The target was the tropinone reductase homolog At5g06060-like, from Pentapetalae.

Target sequence: MAEAAAGGSRRAGRWSLKGATALVTGGTRGIGRAIVEELAEFGAAVHTCSRNESELGASLKEWEAKGFAVTGSVCDLSSREQRQDLIAKVSSVFNGKLNILINNAGTNVRKPTVEYSEEDYSKIMATNLESAYHLCQIAYPLLKASGSGSIVFISSVAGLLSLGTGSIYAATKGDPRKVL

Starting minibinder: SSFPKMRAEVRFDEEGYIVLAIEYYQEGDKEVPFPNQEIFRDDKGRVVAALIRWNGLKIIFLFRQ

The predicted pose of the binder on its target:
């Protein structure tokens, strides 16, 4: 996936992910949806998730009609238990092996409207950090079992900083040595 | 083994684009930079992706700017 995502998609005959398994979080709209569709177009089996049961159901029907191998779970990624249930489902659907994990859900907070308070913004970033880290942690055995695991973060600057476990927000300009 | 705790150090230009990124993992009580990090740049030198190879995995950051 990383190679295909970086270079843009070509026709399926030259670029193939046949046999690959992928989990894309937040795949029913926006960039996440585009990623689900590209991966499936290249032959991957894809599992995705959304908090919105109706939107997920509609998307799955559309993808089935197109012949895409896509399954889905309703999942609130802010819930530790639901993240565990998601990975259990992924393990079941993909027989214990995951090649590609796309962390996309929650990434759009990087460009929020100005109506977010600093406190609300900090809470959103901390929740996204914990969610992404925990998901990688519990998916790790599946990624290792595949022998070729890849983890992709679809990230703004804020998404990059939320992977730090309580790390200082790195907003300094021009000198990385001042970030410790 | 478990998936490592990670942190990024970034430098921004005056327009707010990332022009440098260094990824660290937690090892015991200290942070250690991942060796051999690959940084991908666009025509203007802005960081658009980073690749880390760790314990048989590829960890990729794709920056939306």
């Amino acid at each position: 996936m990383a190679e295909a995502a970086a270079g843009g998609s070509r026709r399926a005959g030259r670029w193939s992910l046949k046999g690959a398994t992928a989990l894309v979080t937040g795949g029913t709209r926006g960039i996440g949806r585009a990623i689900v569709e590209e991966l499936a177009e290249f032959g991957a089996a894809v599992h995705t998730c959304s908090r919105n049961e109706s939107e997920l159901g509609a998307s799955l029907k559309e993808w089935e009609a197109k012949g895409f191998a896509v399954t889905g779970s309703v999942c609130d990624l802010s819930s530790r238990e639901q993240r565990q249930d998601l990975i259990a489902k992924v393990s079941s659907v993909f027989n214990g092996k995951l090649n590609i994990l796309i962390n996309n859900a929650g990434t759009n907070v990087r460009k929020p409207t100005v109506e977010y308070s600093e406190e609300d913004y900090s809470k959103i970033m901390a929740t996204n950090l914990e969610s992404a880290y925990h998901l990688c942690q519990i998916a790790y055995p599946l990624l290792k079992a595949s022998g070729s695991g890849s983890i992709v973060f679809i990230s703004s600057v804020a998404g990059l900083l939320s992977l730090g476990t309580g790390s200082i927000y790195a907003a300094t300009k021009g000198d990385p040595r001042k970030v410790l | 083994s478990s998936f490592p705790k990670m942190r990024a150090e970034v430098r921004f230009d005056e327009e707010g684009y990332i022009v440098l990124a260094i990824e660290y993992y937690q090892e015991g009580d200290k942070e250690v930079p991942f060796p051999n990090q690959e940084i991908f740049r666009d025509d203007k030198g802005r960081v658009v992706a980073a690749l880390i190879r760790w314990n048989g995995l590829k960890i990729i950051f794709l920056f939306r700017q």

Binding was never measured, and all structures and outcomes described here are computed predictions.

The first step replaced two binder residues, Pro4 to Trp and Ile60 to Leu, and predicted affinity fell sharply. Pro4 had only grazed the target's Tyr133, whereas the tryptophan lay against target Ala170, Arg177 and Lys178 in a different binding pose. Leu60 retained the backbone hydrogen bonds to target Ile151 and Phe153 and the packing against Val152. The bulky new loop residue may have driven the rearrangement, but neither replacement was tested alone. The starting design remained the template, the best design so far.

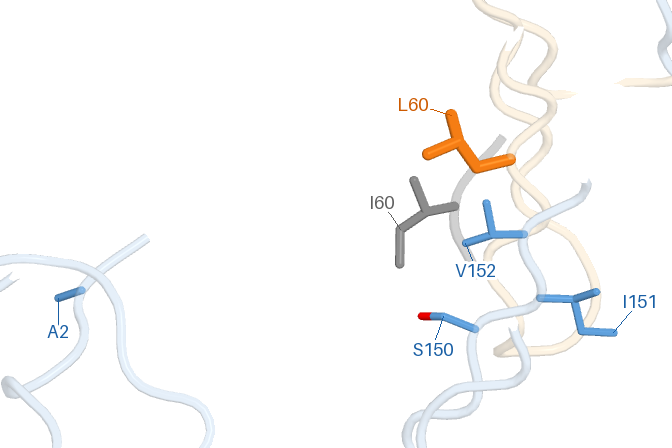
Ile60 to Leu near target Ser150, Ile151 and Val152, with the old side chain gray, the new one orange and target residues blue. Only one of the repeated predictions is pictured each time, with dashes for its possible hydrogen bonds; the text follows the consensus of the predictions, so the two can differ.

Leu57 to His with Phe61 to Leu gave a far poorer predicted binder. In the template's last strand, Leu57 had nestled among target Tyr140, Leu143, Lys144 and Gly149, and Phe61 had met target Phe153 and Leu163. The variant could not be placed reliably, so it is only an inference that a more polar residue and a smaller one served these largely nonpolar contacts less well.

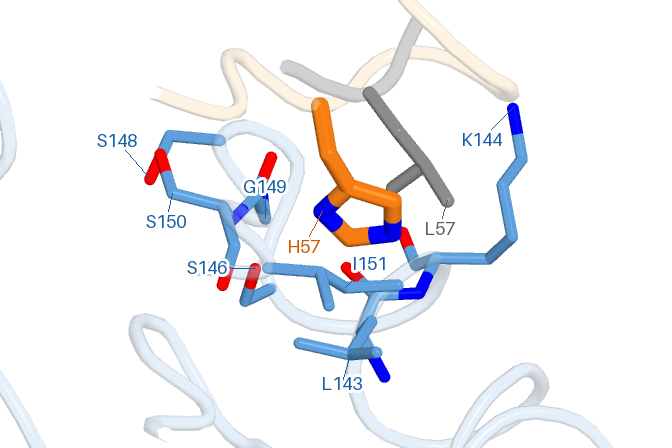
Leu57 to His, superimposed on the template's pose, near target Leu143, Lys144 and Gly149.

Glu23 to Val with Leu57 to Tyr ranked far lower than the template. Binder position 23 had no stable contact in either form. Tyr57 kept three of the leucine's partners but not target Leu143, the pose shifted, and binder Asn55 lost its hydrogen bonds to target Tyr140 and Lys144. New packing elsewhere did not compensate, and the ring may have fitted poorly against this target helix.

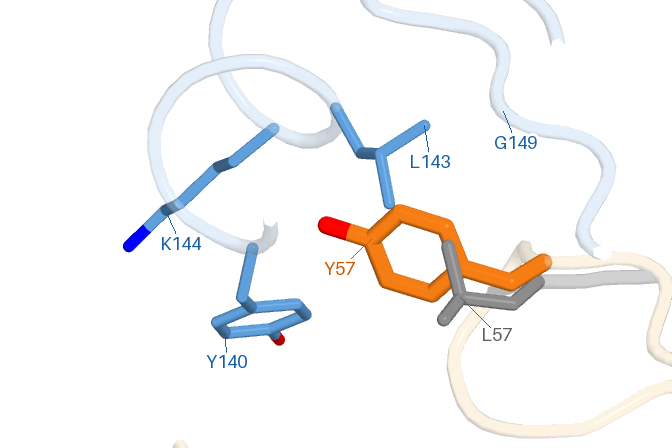
Leu57 to Tyr beside target Tyr140, Leu143, Lys144 and Gly149, with the old binder superimposed on the new pose.

The calculation strongly disfavored Val10 to Tyr combined with Arg11 to Tyr. In the binder's first strand, Val10 had rested on target Leu160, and Arg11 on target Gly174, Asp175 and Pro176. The binder docked differently, and neither tyrosine found a lasting partner.

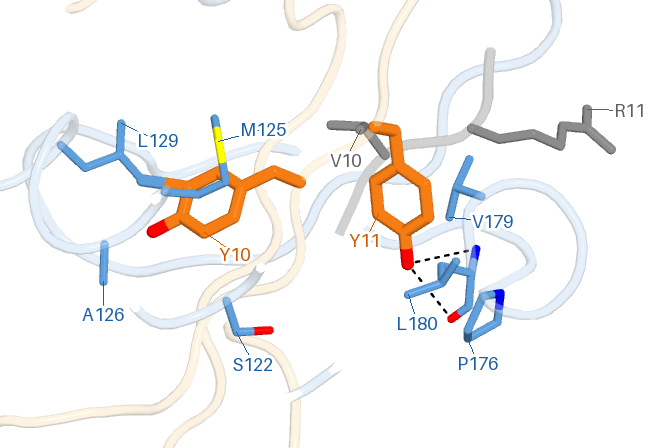
Val10 to Tyr and Arg11 to Tyr near target Met125, Leu129 and Pro176, with the old binder superimposed on the new pose.

Ser2 to Met with Arg11 to Val came out far behind in the prediction. Ser2, in the binder's opening loop, had merely brushed target Tyr140, and both new residues lacked stable contacts in a changed pose. Losing the long arginine's reach to target residues 174 to 176 was a plausible cause.

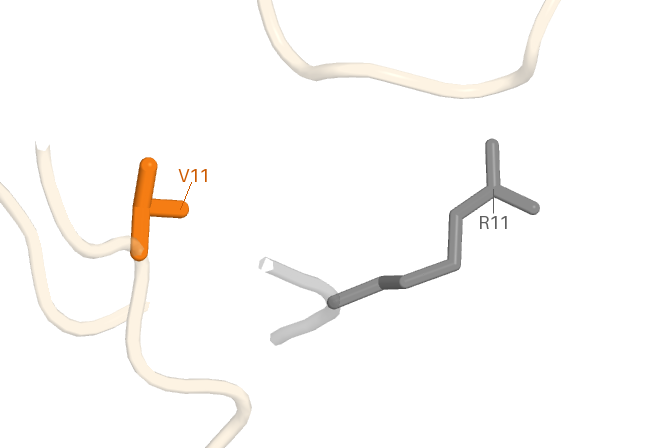
Arg11 to Val, with no target residue near enough to be drawn.

With Arg11 to Leu and Ile60 to Met, predicted affinity fell. The pose again changed, with Leu11 against target Val157 and Leu160. Met60 preserved the backbone bonds but lost the packing on target Val152, perhaps because a flexible side chain suited this strand less than a branched one.

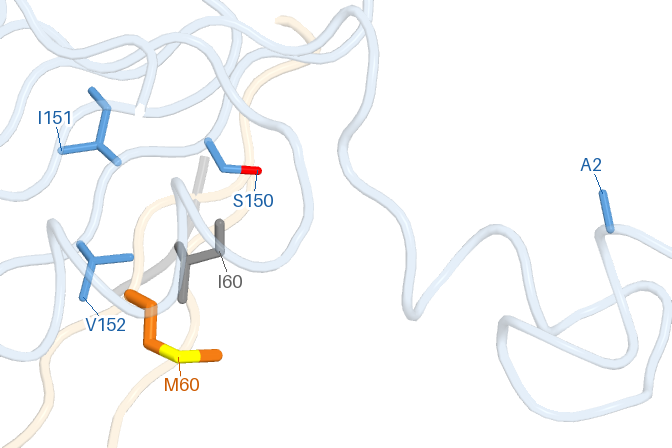
Ile60 to Met near target Ser150, Ile151 and Val152.

Lys58 to Arg with Arg64 to Leu, both in the last strand, gave a better predicted binder, which became the template. Arg58 gave up the lysine's salt bridge to target Glu3, kept the backbone bonds to target Gly149 and Ile151, and added a hydrogen bond to target Ser150. Leu64 lost a hydrogen bond to target Asn108 and contact with target Ile31, but stayed against target Ile154, and its backbone now bonded to target Val157 as well as Ser155. Together, the replacements appeared to reinforce the pairing between binder and target strands.

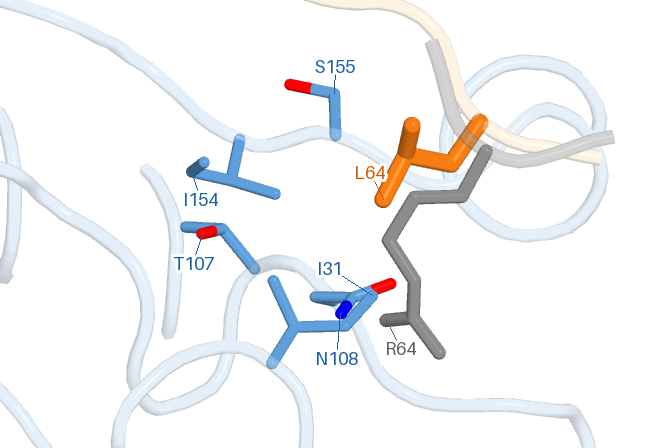
Arg64 to Leu among target Ile31, Asn108, Ile154 and Ser155.

The next step, Ala8 to Leu and Ile52 to Val, ranked higher, and both replacements were carried forward. Neither strand position held a stable target contact before or after, so direct contacts did not explain the gain. The effect may have been indirect, since binder Met6 now reached target Phe153 and binder Leu64 reached target Ile31.

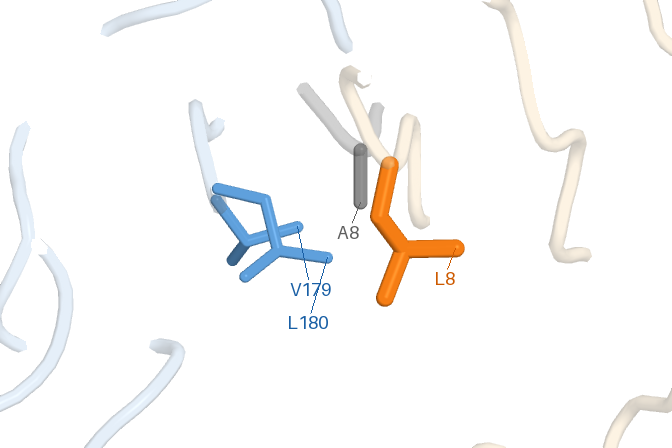
Ala8 to Leu near target Val179 and Leu180.

Phe3 to Tyr with Phe12 to Leu left predicted affinity about unchanged, and the template stood. Tyr3 preserved the ring's packing against target Tyr133, Cys136, Gln137, Tyr140 and Ile151, adding a hydrogen bond to target Tyr169. Leu12 kept target Leu161 and exchanged Val157 for Lys173. Any benefit may have been offset as binder Lys5 lost a backbone hydrogen bond to target Tyr133 and binder Met6 left target Phe153.

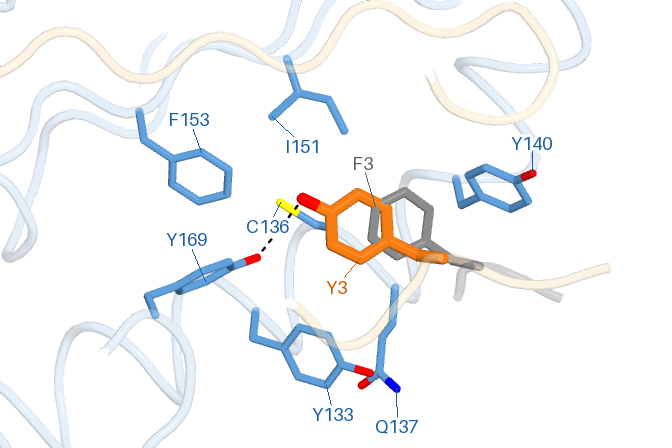
Phe3 to Tyr among target Tyr133, Tyr140, Ile151 and Tyr169.

Glu23 to Val, this time paired with Asn55 to Asp, came out ahead in the prediction and supplied the next template. Val23 still had no stable contact. In a binder loop, Asp55 kept the hydrogen bond to target Tyr140 and engaged target Lys144 through a salt bridge, packing and a backbone hydrogen bond. Binder Leu57 also settled against that lysine. Charge complementarity was the likeliest explanation, although the aspartate was not tested alone. The result also pointed to Tyr57 as the probable liability in the earlier Val23 variant.

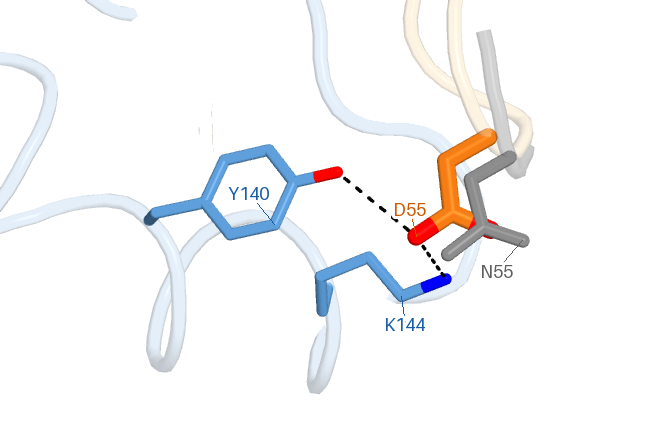
Asn55 to Asp beside target Tyr140 and Lys144.

After Met6 to Ser and Leu20 to Tyr, predicted affinity dropped steeply. Met6 had covered target Phe153, while the small, polar serine only skimmed target Tyr169, Val179 and Leu180 in a shifted pose. Binder position 20 made no stable contact either way, though a tyrosine there might have disturbed the binder's own fold.

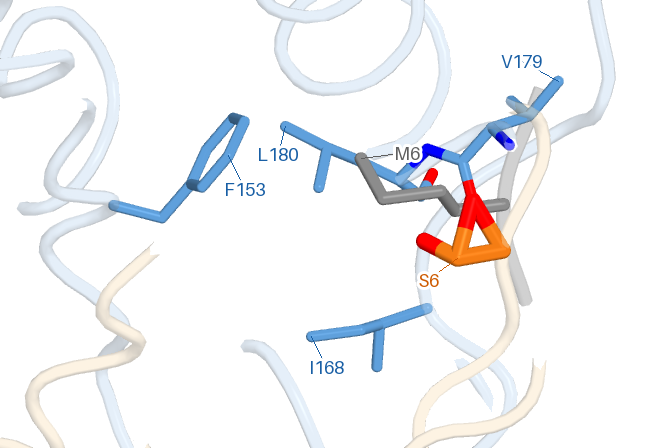
Met6 to Ser near target Phe153, Ile168, Val179 and Leu180.

Phe63 to Ala with Gln65 to Arg was heavily disfavored by the calculation. Phe63 had lain against target Ser155 and Leu160, and the terminal Gln65 against target Val157, but both new residues made only glancing contact. The pose shifted, and binder Phe3, Ile18 and Leu57 each lost a partner. Removing the ring probably left a nonpolar patch uncovered.

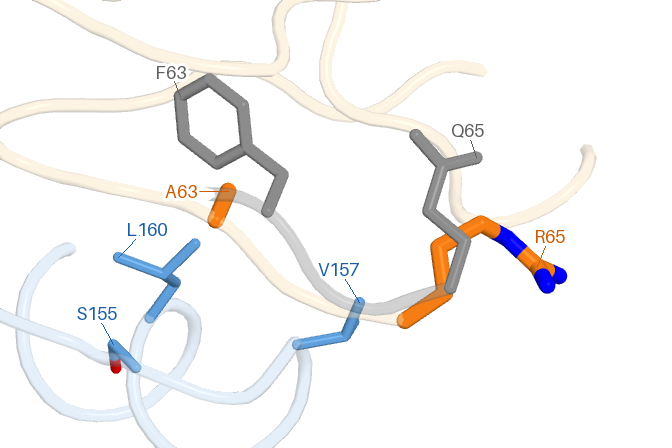
Phe63 to Ala and Gln65 to Arg near target Ser155, Val157 and Leu160.

Leu8 to Phe with Phe63 to Leu ranked about level with the template and was not retained. Leu63 scarcely reached target Ser155 and Leu160. However, where Leu8 had only brushed target Tyr169, Phe8 packed against target Leu160 and Ala170 and formed backbone bonds with target Tyr169 and Ala171. Binder Met6 also gained backbone bonds to that loop. These first-strand contacts may have compensated for the looser fit at position 63.

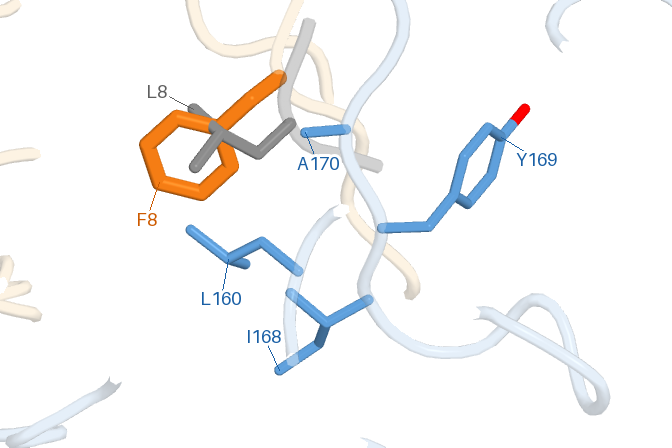
Leu8 to Phe near target Leu160, Tyr169 and Ala170.

Ser1 to Asn with Glu9 to Asp made little difference to the prediction and was set aside. Both binder positions were peripheral: residue 1 grazed target Tyr140 in either form, and shortening residue 9 removed only a faint contact with target Ala170.

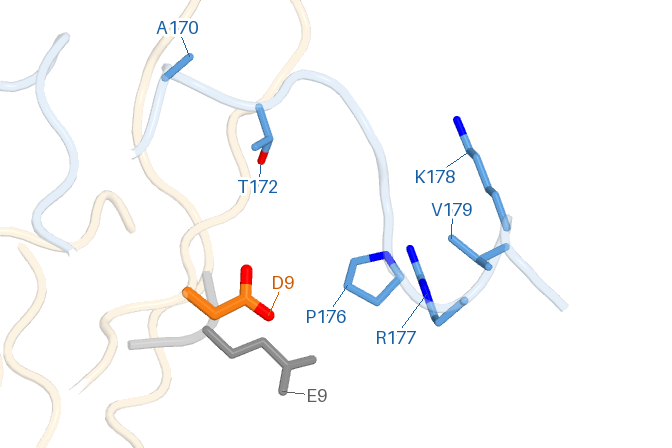
Glu9 to Asp near target Ala170, Thr172 and Arg177.

Met6 to Tyr with Ile59 to Met yielded a comparable predicted binder, leaving the template in place. Both new side chains stayed on target Phe153, and Tyr6 also reached target Tyr133. Binder Leu62 regained target Val152, while binder Phe3 lost target Phe153. That target ring seemed to accept more than one arrangement of large, mostly nonpolar neighbors.

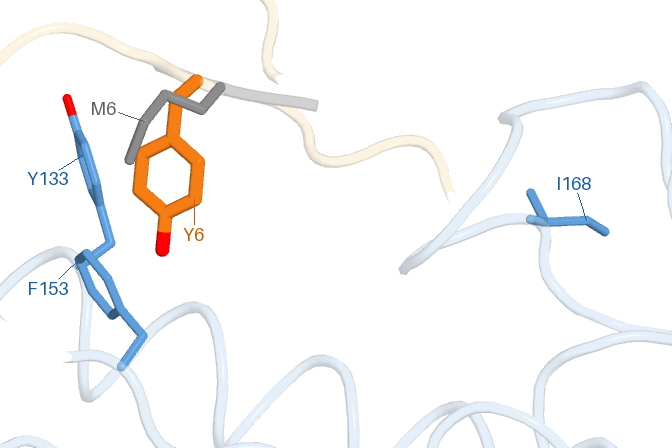
Met6 to Tyr near target Tyr133, Phe153 and Ile168.

The best design overall carried Ala8 to Leu, Glu23 to Val, Ile52 to Val, Asn55 to Asp, Lys58 to Arg and Arg64 to Leu. It ranked far higher than the start, and its interface was predicted with confidence.

Final sequence: SSFPKMRLEVRFDEEGYIVLAIVYYQEGDKEVPFPNQEIFRDDKGRVVAALVRWDGLRIIFLFLQ

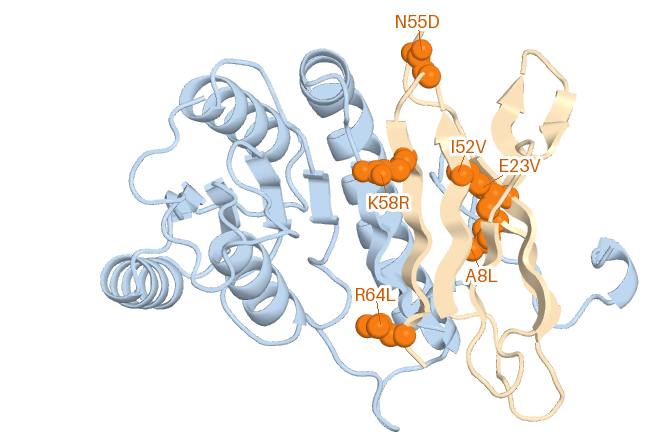
The final complex, with the target pale blue, the binder pale orange and side chains that differ from the start as orange spheres.

Overall, the predictions favored a binder strand paired with target residues 149 to 157 through the backbones of Arg58, Ile60, Leu62 and Leu64. Its side chains were mostly nonpolar: Leu57 against target Leu143, Ile59 and Phe61 over target Phe153, and Leu64 against target Ile31 and Ile154. The preferred designs also had an aromatic ring at binder position 3, a large side chain at 6, and a phenylalanine, at 63 or alternatively 8, covering target Leu160. Charged residues were favored where they had specific partners, binder Asp55 with target Lys144 and binder Arg58 with target Ser150. Although every replacement was tested in a pair, the predictions argued against histidine or tyrosine at binder position 57, small residues at 6 or 63, tryptophan at 4, and exchanging Arg11 for tyrosine, valine or leucine.